Designing a nanobody against a bacterial sulfur carrier protein

The target was the sulfur carrier subunit of bacterial molybdopterin synthase, a small protein involved in making the molybdenum cofactor. The site covered a largely hydrophobic patch of strands, the C-terminal tail and a neighboring short helix.

Target sequence: MPQVTVALPSLLAGIVGGARTLAIEADTLAGALGELVRRYPALKVHLFDESGAFRQHVLCFHNEESTRWLGSLDRPLAAGDAITIMQAVSGGA

Starting nanobody: QVQLVETGGGLVQAGGSLRLSCAASGNISGFIFMGWYRQAPGKQRELVAAIERGGKTKYADSVQGRFTISRDNAKNAVYLQMNSLTPEDTAVYFCNAEELLDRDDFIIYIYWGQGTQVTVSS

Structure prediction before any mutation:
């Protein structure tokens, strides 16, 4: 299984012991996210809603490509790929 | 804080063309995403077209080949060229942008315009 990095926003890094990046082995994006949550169960409520979709304020990027374009998260990974989790806020104007 | 203002909407006959413009109140060169969404009466807002920081574009299947998104950093503007319009394209079109506010904390600001009406008559 390829090894990829998962980068987390600072607000979530406390859940994983302060680490901002984690090495994860998985064949697909969904697999990497599942392994992340298996390793750190408290992340689940912060990343996903009850249906298993990303929460509205959570953004996920695969090698700087937004995952919102994907029909599913079964996208294959290659070794050295980067997954980045970001948090969105809305401006009032 | 950035404001987005859409212009270029209006009434057009089927088969016609319109160009939407989205003017930003600030520099757009650092935005990671800019895009156009639309919302028809009784439907949920849907993504129509987007352009990423590196120039990569994405289109909804229903507009592929008819719509073209572009950006002009010198004018702080994003455009949507809409050709071969059909009544099914009738909607309010919203400009959207995403700015990386804090690289160290991974915080993104999301901006929305007020929308511009596009009406395509048969």
């Amino acid at each position: 299984m390829p090894q990829v990095t998962v980068a987390l926003p600072s607000l979530l890094a406390g859940i994983v012991g302060g680490a901002r990046t984690l090495a994860i082995e998985a064949d697909t994006l969904a697999g990497a996210l599942g392994e992340l949550v298996r390793r750190y169960p408290a992340l689940k409520v912060h990343l996903f809603d009850e249906s298993g979709a990303f929460r509205q304020h959570v953004l996920c990027f695969h090698n700087e490509e937004s995952t919102r374009w994907l029909g599913s998260l079964d996208r294959p990974l290659a070794a050295g790929d980067a997954i980045t989790i970001m948090q969105a806020v809305s401006g009032g104007a | 804080q950035v404001q987005l203002v859409e212009t270029g909407g209006g009434l057009v006959q089927a088969g016609g063309s319109l160009r939407l413009s989205c003017a930003a109140s600030g520099n757009i060169s650092g935005f990671i995403f800019m895009g156009w969404y639309r919302q028809a009466p009784g439907k949920q807002r849907e993504l129509v077209a987007a352009i990423e920081r590196g120039g990569k574009t994405k289109y909804a299947d229903s507009v592929q080949g008819r719509f073209t998104i572009s950006r002009d950093n010198a004018k702080n503007a994003v455009y949507l060229q809409m050709n071969s319009l059909t009544p099914e394209d009738t909607a309010v079109y919203f400009c959207n942008a995403e700015e990386l506010l804090d690289r160290d904390d991974f915080i993104i600001y999301i901006y929305w315009g007020q929308g511009t009406q596009v009406t395509v008559s048969s």

Numbering runs sequentially along each chain rather than by an antibody scheme. All structures and outcomes here were computed, and none was measured.

At the start, the binder's CDR3 lay along the target's last strand, making backbone hydrogen bonds from Gln87 to Gly91, while CDR1 and CDR2 faced the region around the target's Trp69. Each trial made substitutions in the working design, the best binder so far, and was compared with it.

The binder with Ala50Met was predicted to match the working design. Alanine in CDR2 had rested against the target's Trp69, and methionine reached Arg68 as well. The extra reach brought no evident benefit, and alanine stayed.

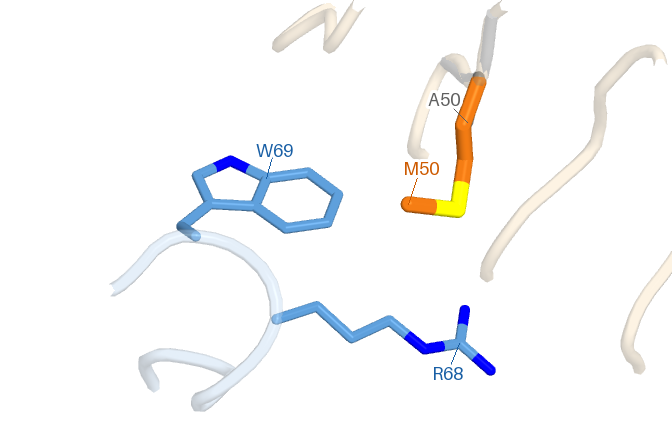
Ala50Met beside the target's Arg68 and Trp69, with the old binder laid onto the new pose, the old side chain gray, the new one orange and target residues blue. Only one of the repeated predictions is pictured each time, with dashes for its possible hydrogen bonds; the description keeps to bonds found in a majority of the models.

For the Phe106Trp/Ile108Arg/Tyr109Arg variant, the modelled interface bound no differently. In CDR3, Trp106 kept most of phenylalanine's contacts but lost the target's Leu8. Arg108 traded the target's Phe61 and Met86 for Ala88 and a hydrogen bond to the His57 backbone, approaching the similarly charged Arg68, while Arg109 lost Val89. Gains and losses may have cancelled, and nothing was kept.

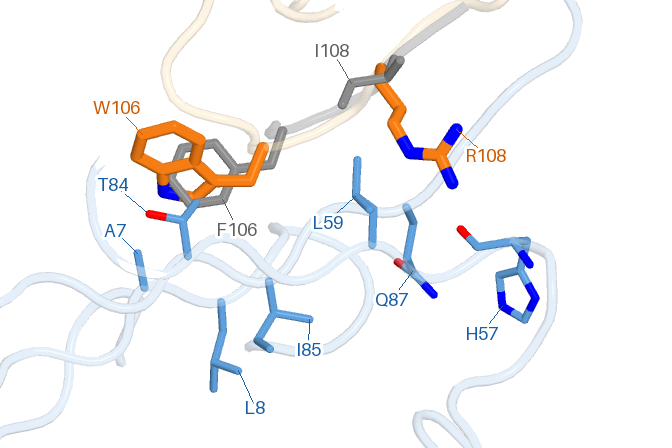
Phe106Trp/Ile108Arg with the target's Ala7, Leu8, His57, Leu59 and Gln87.

Tyr109Asn was expected to leave the binder holding the target just as tightly. Asparagine still touched the target's Gly91 but gave up Val89, suggesting that the ring contributed little along the tail. Tyrosine remained.

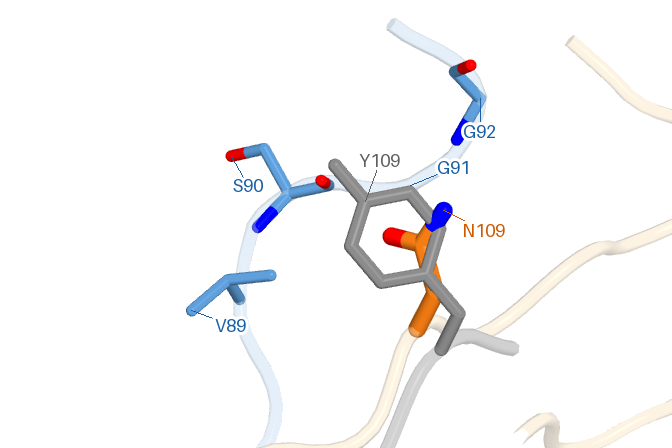
Tyr109Asn beside the target's Val89 to Gly92.

For Glu52Tyr/Ile108Met, the prediction was no change in affinity. Tyr52 in CDR2 lost glutamate's hydrogen bond to the target's Trp69 and only brushed the surface. Met108, hydrophobic like isoleucine, covered the same target residues, Leu59, Phe61 and Met86. Neither was adopted.

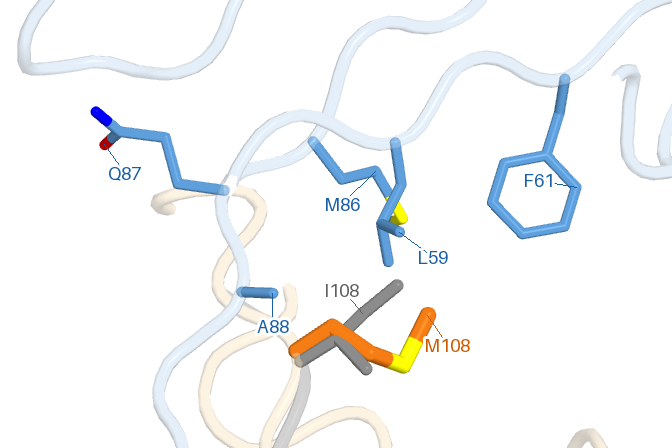
Ile108Met with the target's Leu59, Phe61 and Met86.

The binder with Glu52Ser/Phe106Leu was predicted to outbind the working design. Ser52 made no lasting contact, and the target's Trp69 hydrogen bonded to the binder's framework Tyr37 instead. Leu106 kept all of phenylalanine's partners on the target, Ala7, Leu8, Pro9, Thr84 and Met86, so this hydrophobic pocket did not seem to need a ring. Neither substitution could be credited alone, and both were carried forward.

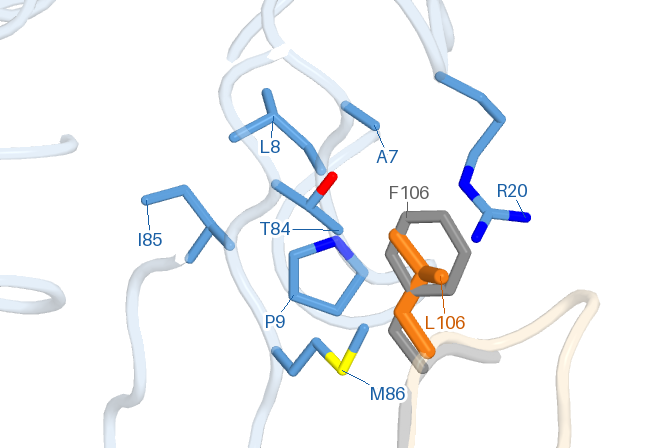
Phe106Leu among the target's Ala7, Leu8, Pro9, Thr84 and Met86.

For the Phe33Pro/Asp104Glu/Asp105Tyr/Tyr109Trp variant, the computed interface bound worse. Pro33 in CDR1 kept the target's Phe61 but lost Trp69. In CDR3, Glu104 preserved a backbone hydrogen bond to the target's Arg20, but Tyr105 and Trp109 lost side-chain hydrogen bonds to its Ser10 and Gly91, respectively. Any of these losses could have mattered, and the set was dropped.

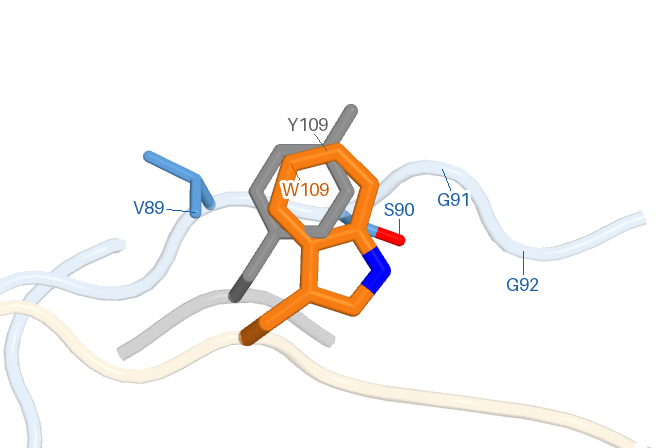
Tyr109Trp beside the target's Val89, Ser90 and Gly91.

Leu101Ser/Asp105Ser/Tyr109His left predicted binding about as tight as before. CDR3 position 101 stayed clear of the target, Ser105 bonded to the target's Ser10 through the backbone, and His109 retained only Gly91. The binder's Tyr37 also lost its bond to the target's Trp69, which therefore seemed dispensable. The working design was unchanged.

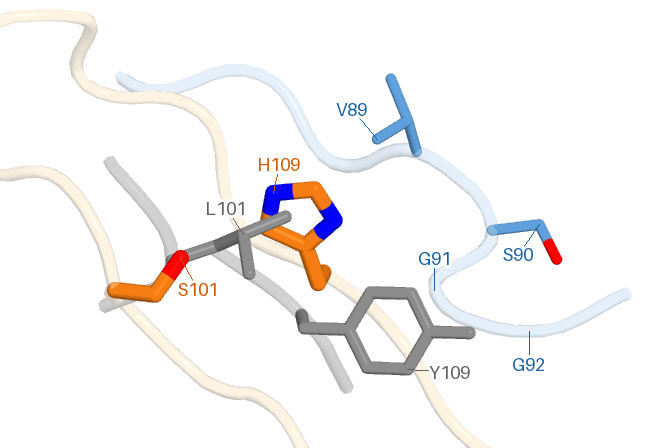
Tyr109His/Leu101Ser near the target's Val89 to Gly92.

For Phe33Val/Glu98Pro/Leu106Tyr, the forecast was a large loss of affinity. The complex could not be placed reliably, so its contacts offered no explanation. Proline necessarily removed the CDR3 salt bridge from Glu98 to the target's Arg68 and may have distorted the loop, but the other substitutions could also have been responsible. All were discarded.

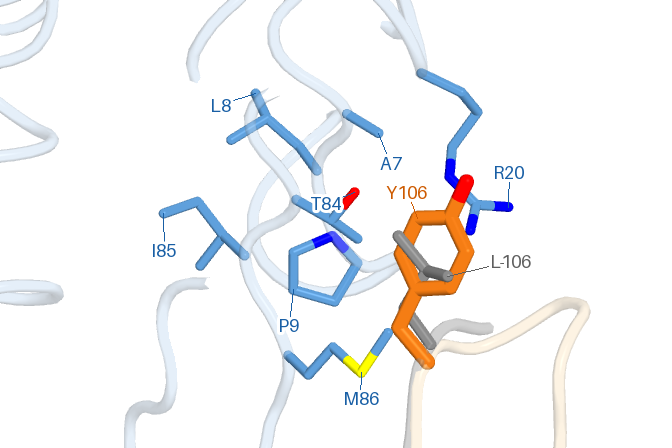
Leu106Tyr with the target's Ala7, Leu8, Pro9, Thr84 and Met86.

The binder with Phe33Thr/Lys58Arg/Tyr109Arg was predicted to outbind the working design by a wide margin. Lys58 in CDR2 had touched only the target's Trp69. Arginine added Leu70 and a salt bridge to Glu65, despite lying near the target's positive Arg75. Thr33 kept the target's Phe61 and Trp69, Arg109 only grazed the tail, and the binder's Ser52 gained a hydrogen bond to the target's Glu64. A better match to this acidic loop was a plausible cause, though untested alone. All three entered the working design.

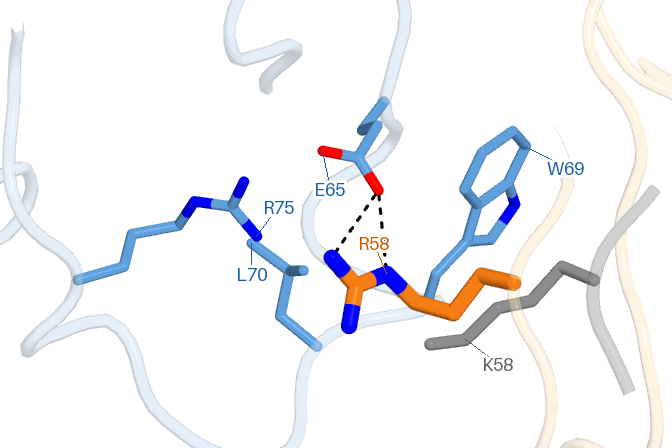
Lys58Arg with the target's Glu65, Trp69, Leu70 and Arg75.

For the Leu101Ile variant, the modelled interface bound no differently. Both side chains merely skimmed the target's Val89, so their shape probably mattered little. Leucine was retained.

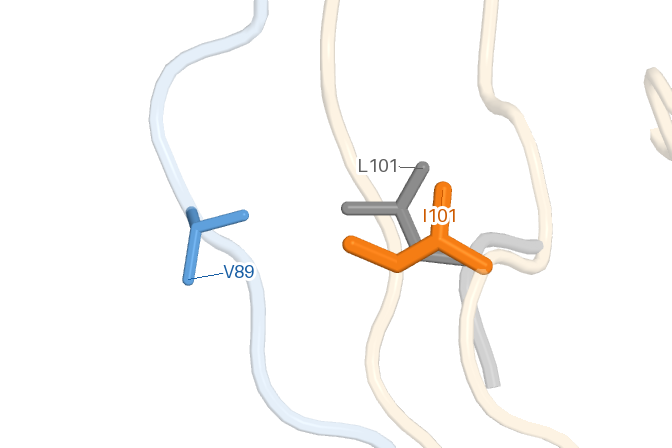
Leu101Ile beside the target's Val89.

Gly30Asn/Ile32Leu/Leu101Ile/Ile108Val was expected to leave the binder gripping the target more tightly. In CDR1, Asn30 stayed off the target and Leu32 kept its Phe61 and Met86. Ile101 remained marginal, and had made no difference alone. The smaller Val108 gave up the target's Phe61 and Ala88 but held Leu59 and Met86, while the binder's Ile110 gained backbone hydrogen bonds to the target's Val89 and Gly91. CDR3 may have settled better against the strand, and all four were carried forward.

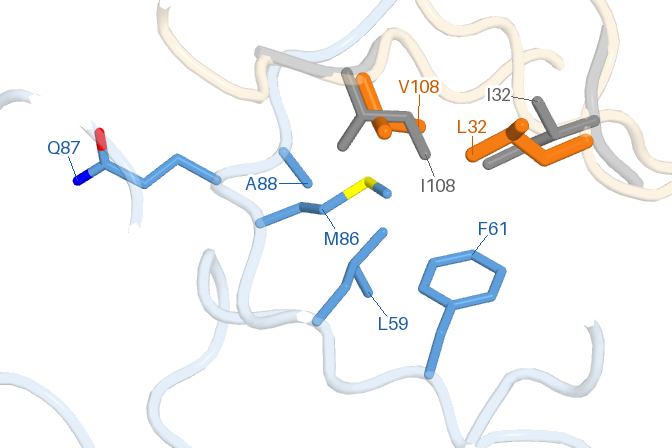
Ile108Val/Ile32Leu with the target's Leu59, Phe61, Met86 and Ala88.

For Asn96Asp/Leu106Ile, the computed outcome was a steep fall in affinity. Asp96, at the base of CDR3, formed a salt bridge to the target's Arg68 where asparagine had made no contact. Ile106, however, lost the target's Ala7 and Leu8. Branching next to the backbone may have suited the pocket poorly, or the new charge may have been costly to bury. Neither was kept.

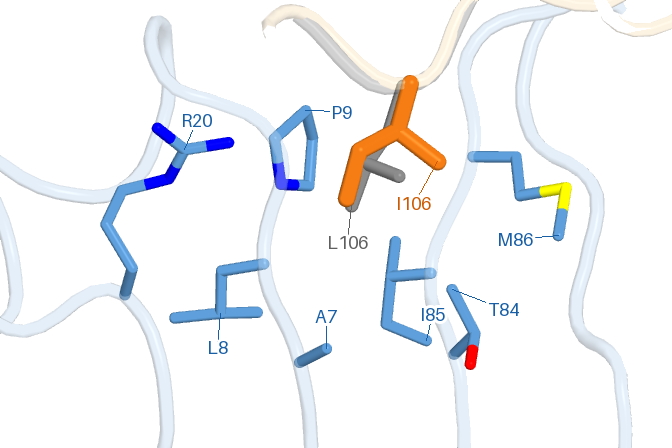
Leu106Ile with the target's Ala7, Leu8, Pro9, Thr84 and Met86.

The binder with Glu98Val was predicted to outbind the working design. By this stage glutamate had lost its salt bridge and only brushed the target's Leu59, Phe61, Ser66 and Arg68. Valine sat against Leu59. Replacing a poorly paired charge beside a hydrophobic patch with a nonpolar group likely explained the gain, and it was adopted.

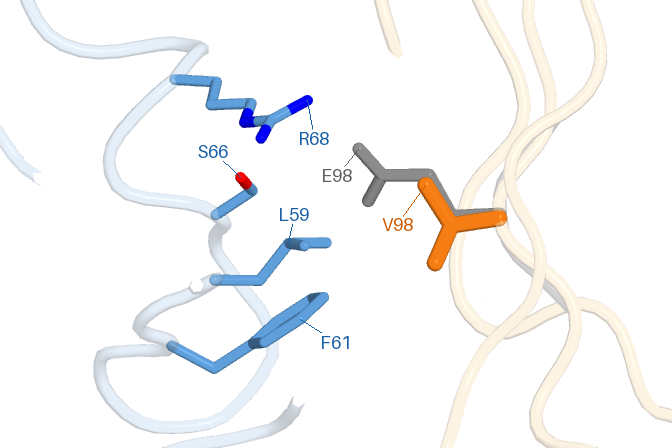
Glu98Val with the target's Leu59, Phe61, Ser66 and Arg68.

For the Leu32Pro/Ser52Val variant, the modelled interface bound worse. Pro32 lost the target's Phe61 and Met86. Val52 touched the target's Glu64 and Trp69 but had no hydroxyl for serine's hydrogen bond, and the binder's Gly54 lost its backbone bond to Glu64 too. Either substitution could have done the damage, and both were dropped.

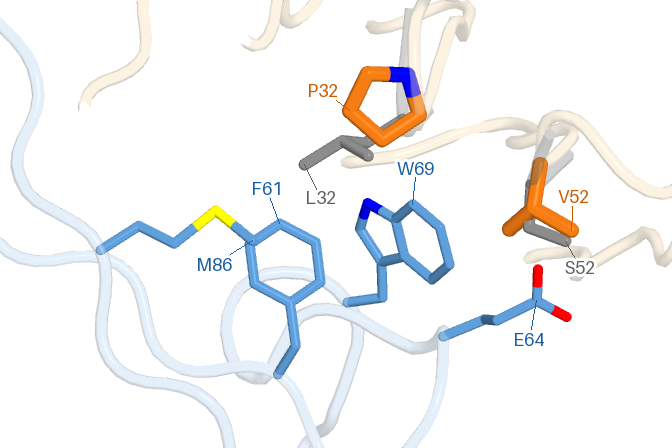
Ser52Val/Leu32Pro with the target's Phe61, Glu64, Trp69 and Met86.

Ser52Asp/Val98Thr was expected to leave the binder holding the target far less tightly. Asp52 put a negative charge near the target's Glu64, which lost its hydrogen bonds to binder positions 52 and 54. The more polar Thr98 only grazed the target's Leu59. Repulsion and weaker hydrophobic contact may both have contributed, and the pair was discarded.

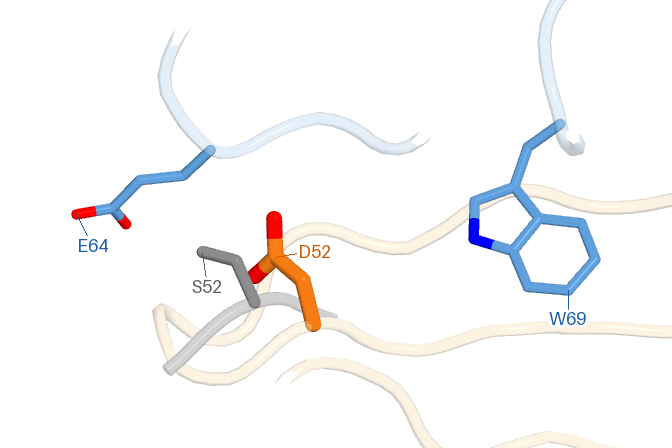
Ser52Asp beside the target's Glu64 and Trp69.

For Thr33Leu/Asp104Thr/Arg109Gln, the prediction was a loss of affinity. Leu33 kept the target's Phe61 and Trp69, and Thr104 kept the backbone bond to its Arg20. Gln109 exchanged the target's Gly92 for Val89 and a hydrogen bond to Ser90. These contacts did not explain the decline, and the set was not adopted.

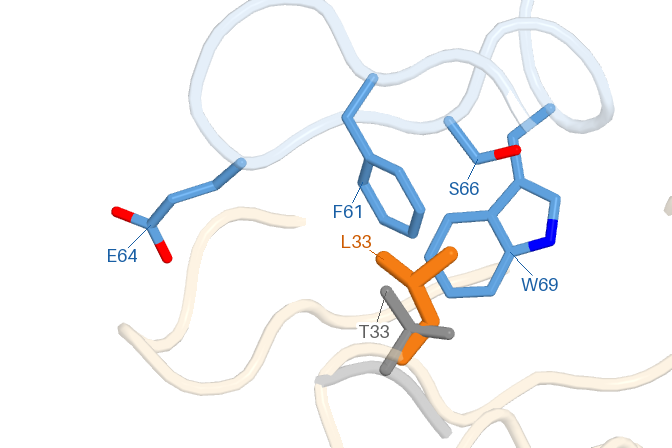
Thr33Leu with the target's Phe61, Glu64, Ser66 and Trp69.

The best design overall emerged from the Glu98Val trial and carried Gly30Asn/Ile32Leu/Phe33Thr/Glu52Ser/Lys58Arg/Glu98Val/Leu101Ile/Phe106Leu/Ile108Val/Tyr109Arg. It was predicted to bind far better than the start, with a confidently modelled interface.

Final nanobody: QVQLVETGGGLVQAGGSLRLSCAASGNISNFLTMGWYRQAPGKQRELVAAISRGGKTRYADSVQGRFTISRDNAKNAVYLQMNSLTPEDTAVYFCNAVELIDRDDLIVRIYWGQGTQVTVSS

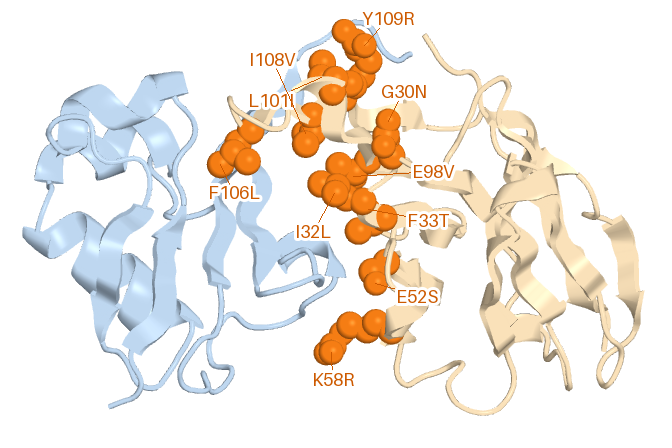
The final complex, with the target pale blue, the binder pale orange and side chains that differ from the start as orange spheres.

The predictions favored a CDR3 that paired its backbone with the target's Gln87 and Val89 and placed modest hydrophobic side chains around that strand. Binder Leu106 filled the pocket by the target's Ala7, Leu8 and Pro9, while binder Leu32, Val98, Val108 and Ile110 together covered the target's Leu59, Phe61, Met86 and Ala88. At the target's acidic loop, they favored a small hydrogen bond donor, binder Ser52, facing Glu64 and a positive binder Arg58 facing Glu65, with binder Thr33 against the neighboring Trp69. Binder position 101 and the side chain at 109 appeared more forgiving.

The predictions argued against a poorly paired acid at binder position 98. More tentatively, since these came in combinations, they disfavored aspartate or valine at 52, aspartate at 96, threonine at 98, isoleucine or tyrosine at 106, and proline at 32, 33 or 98.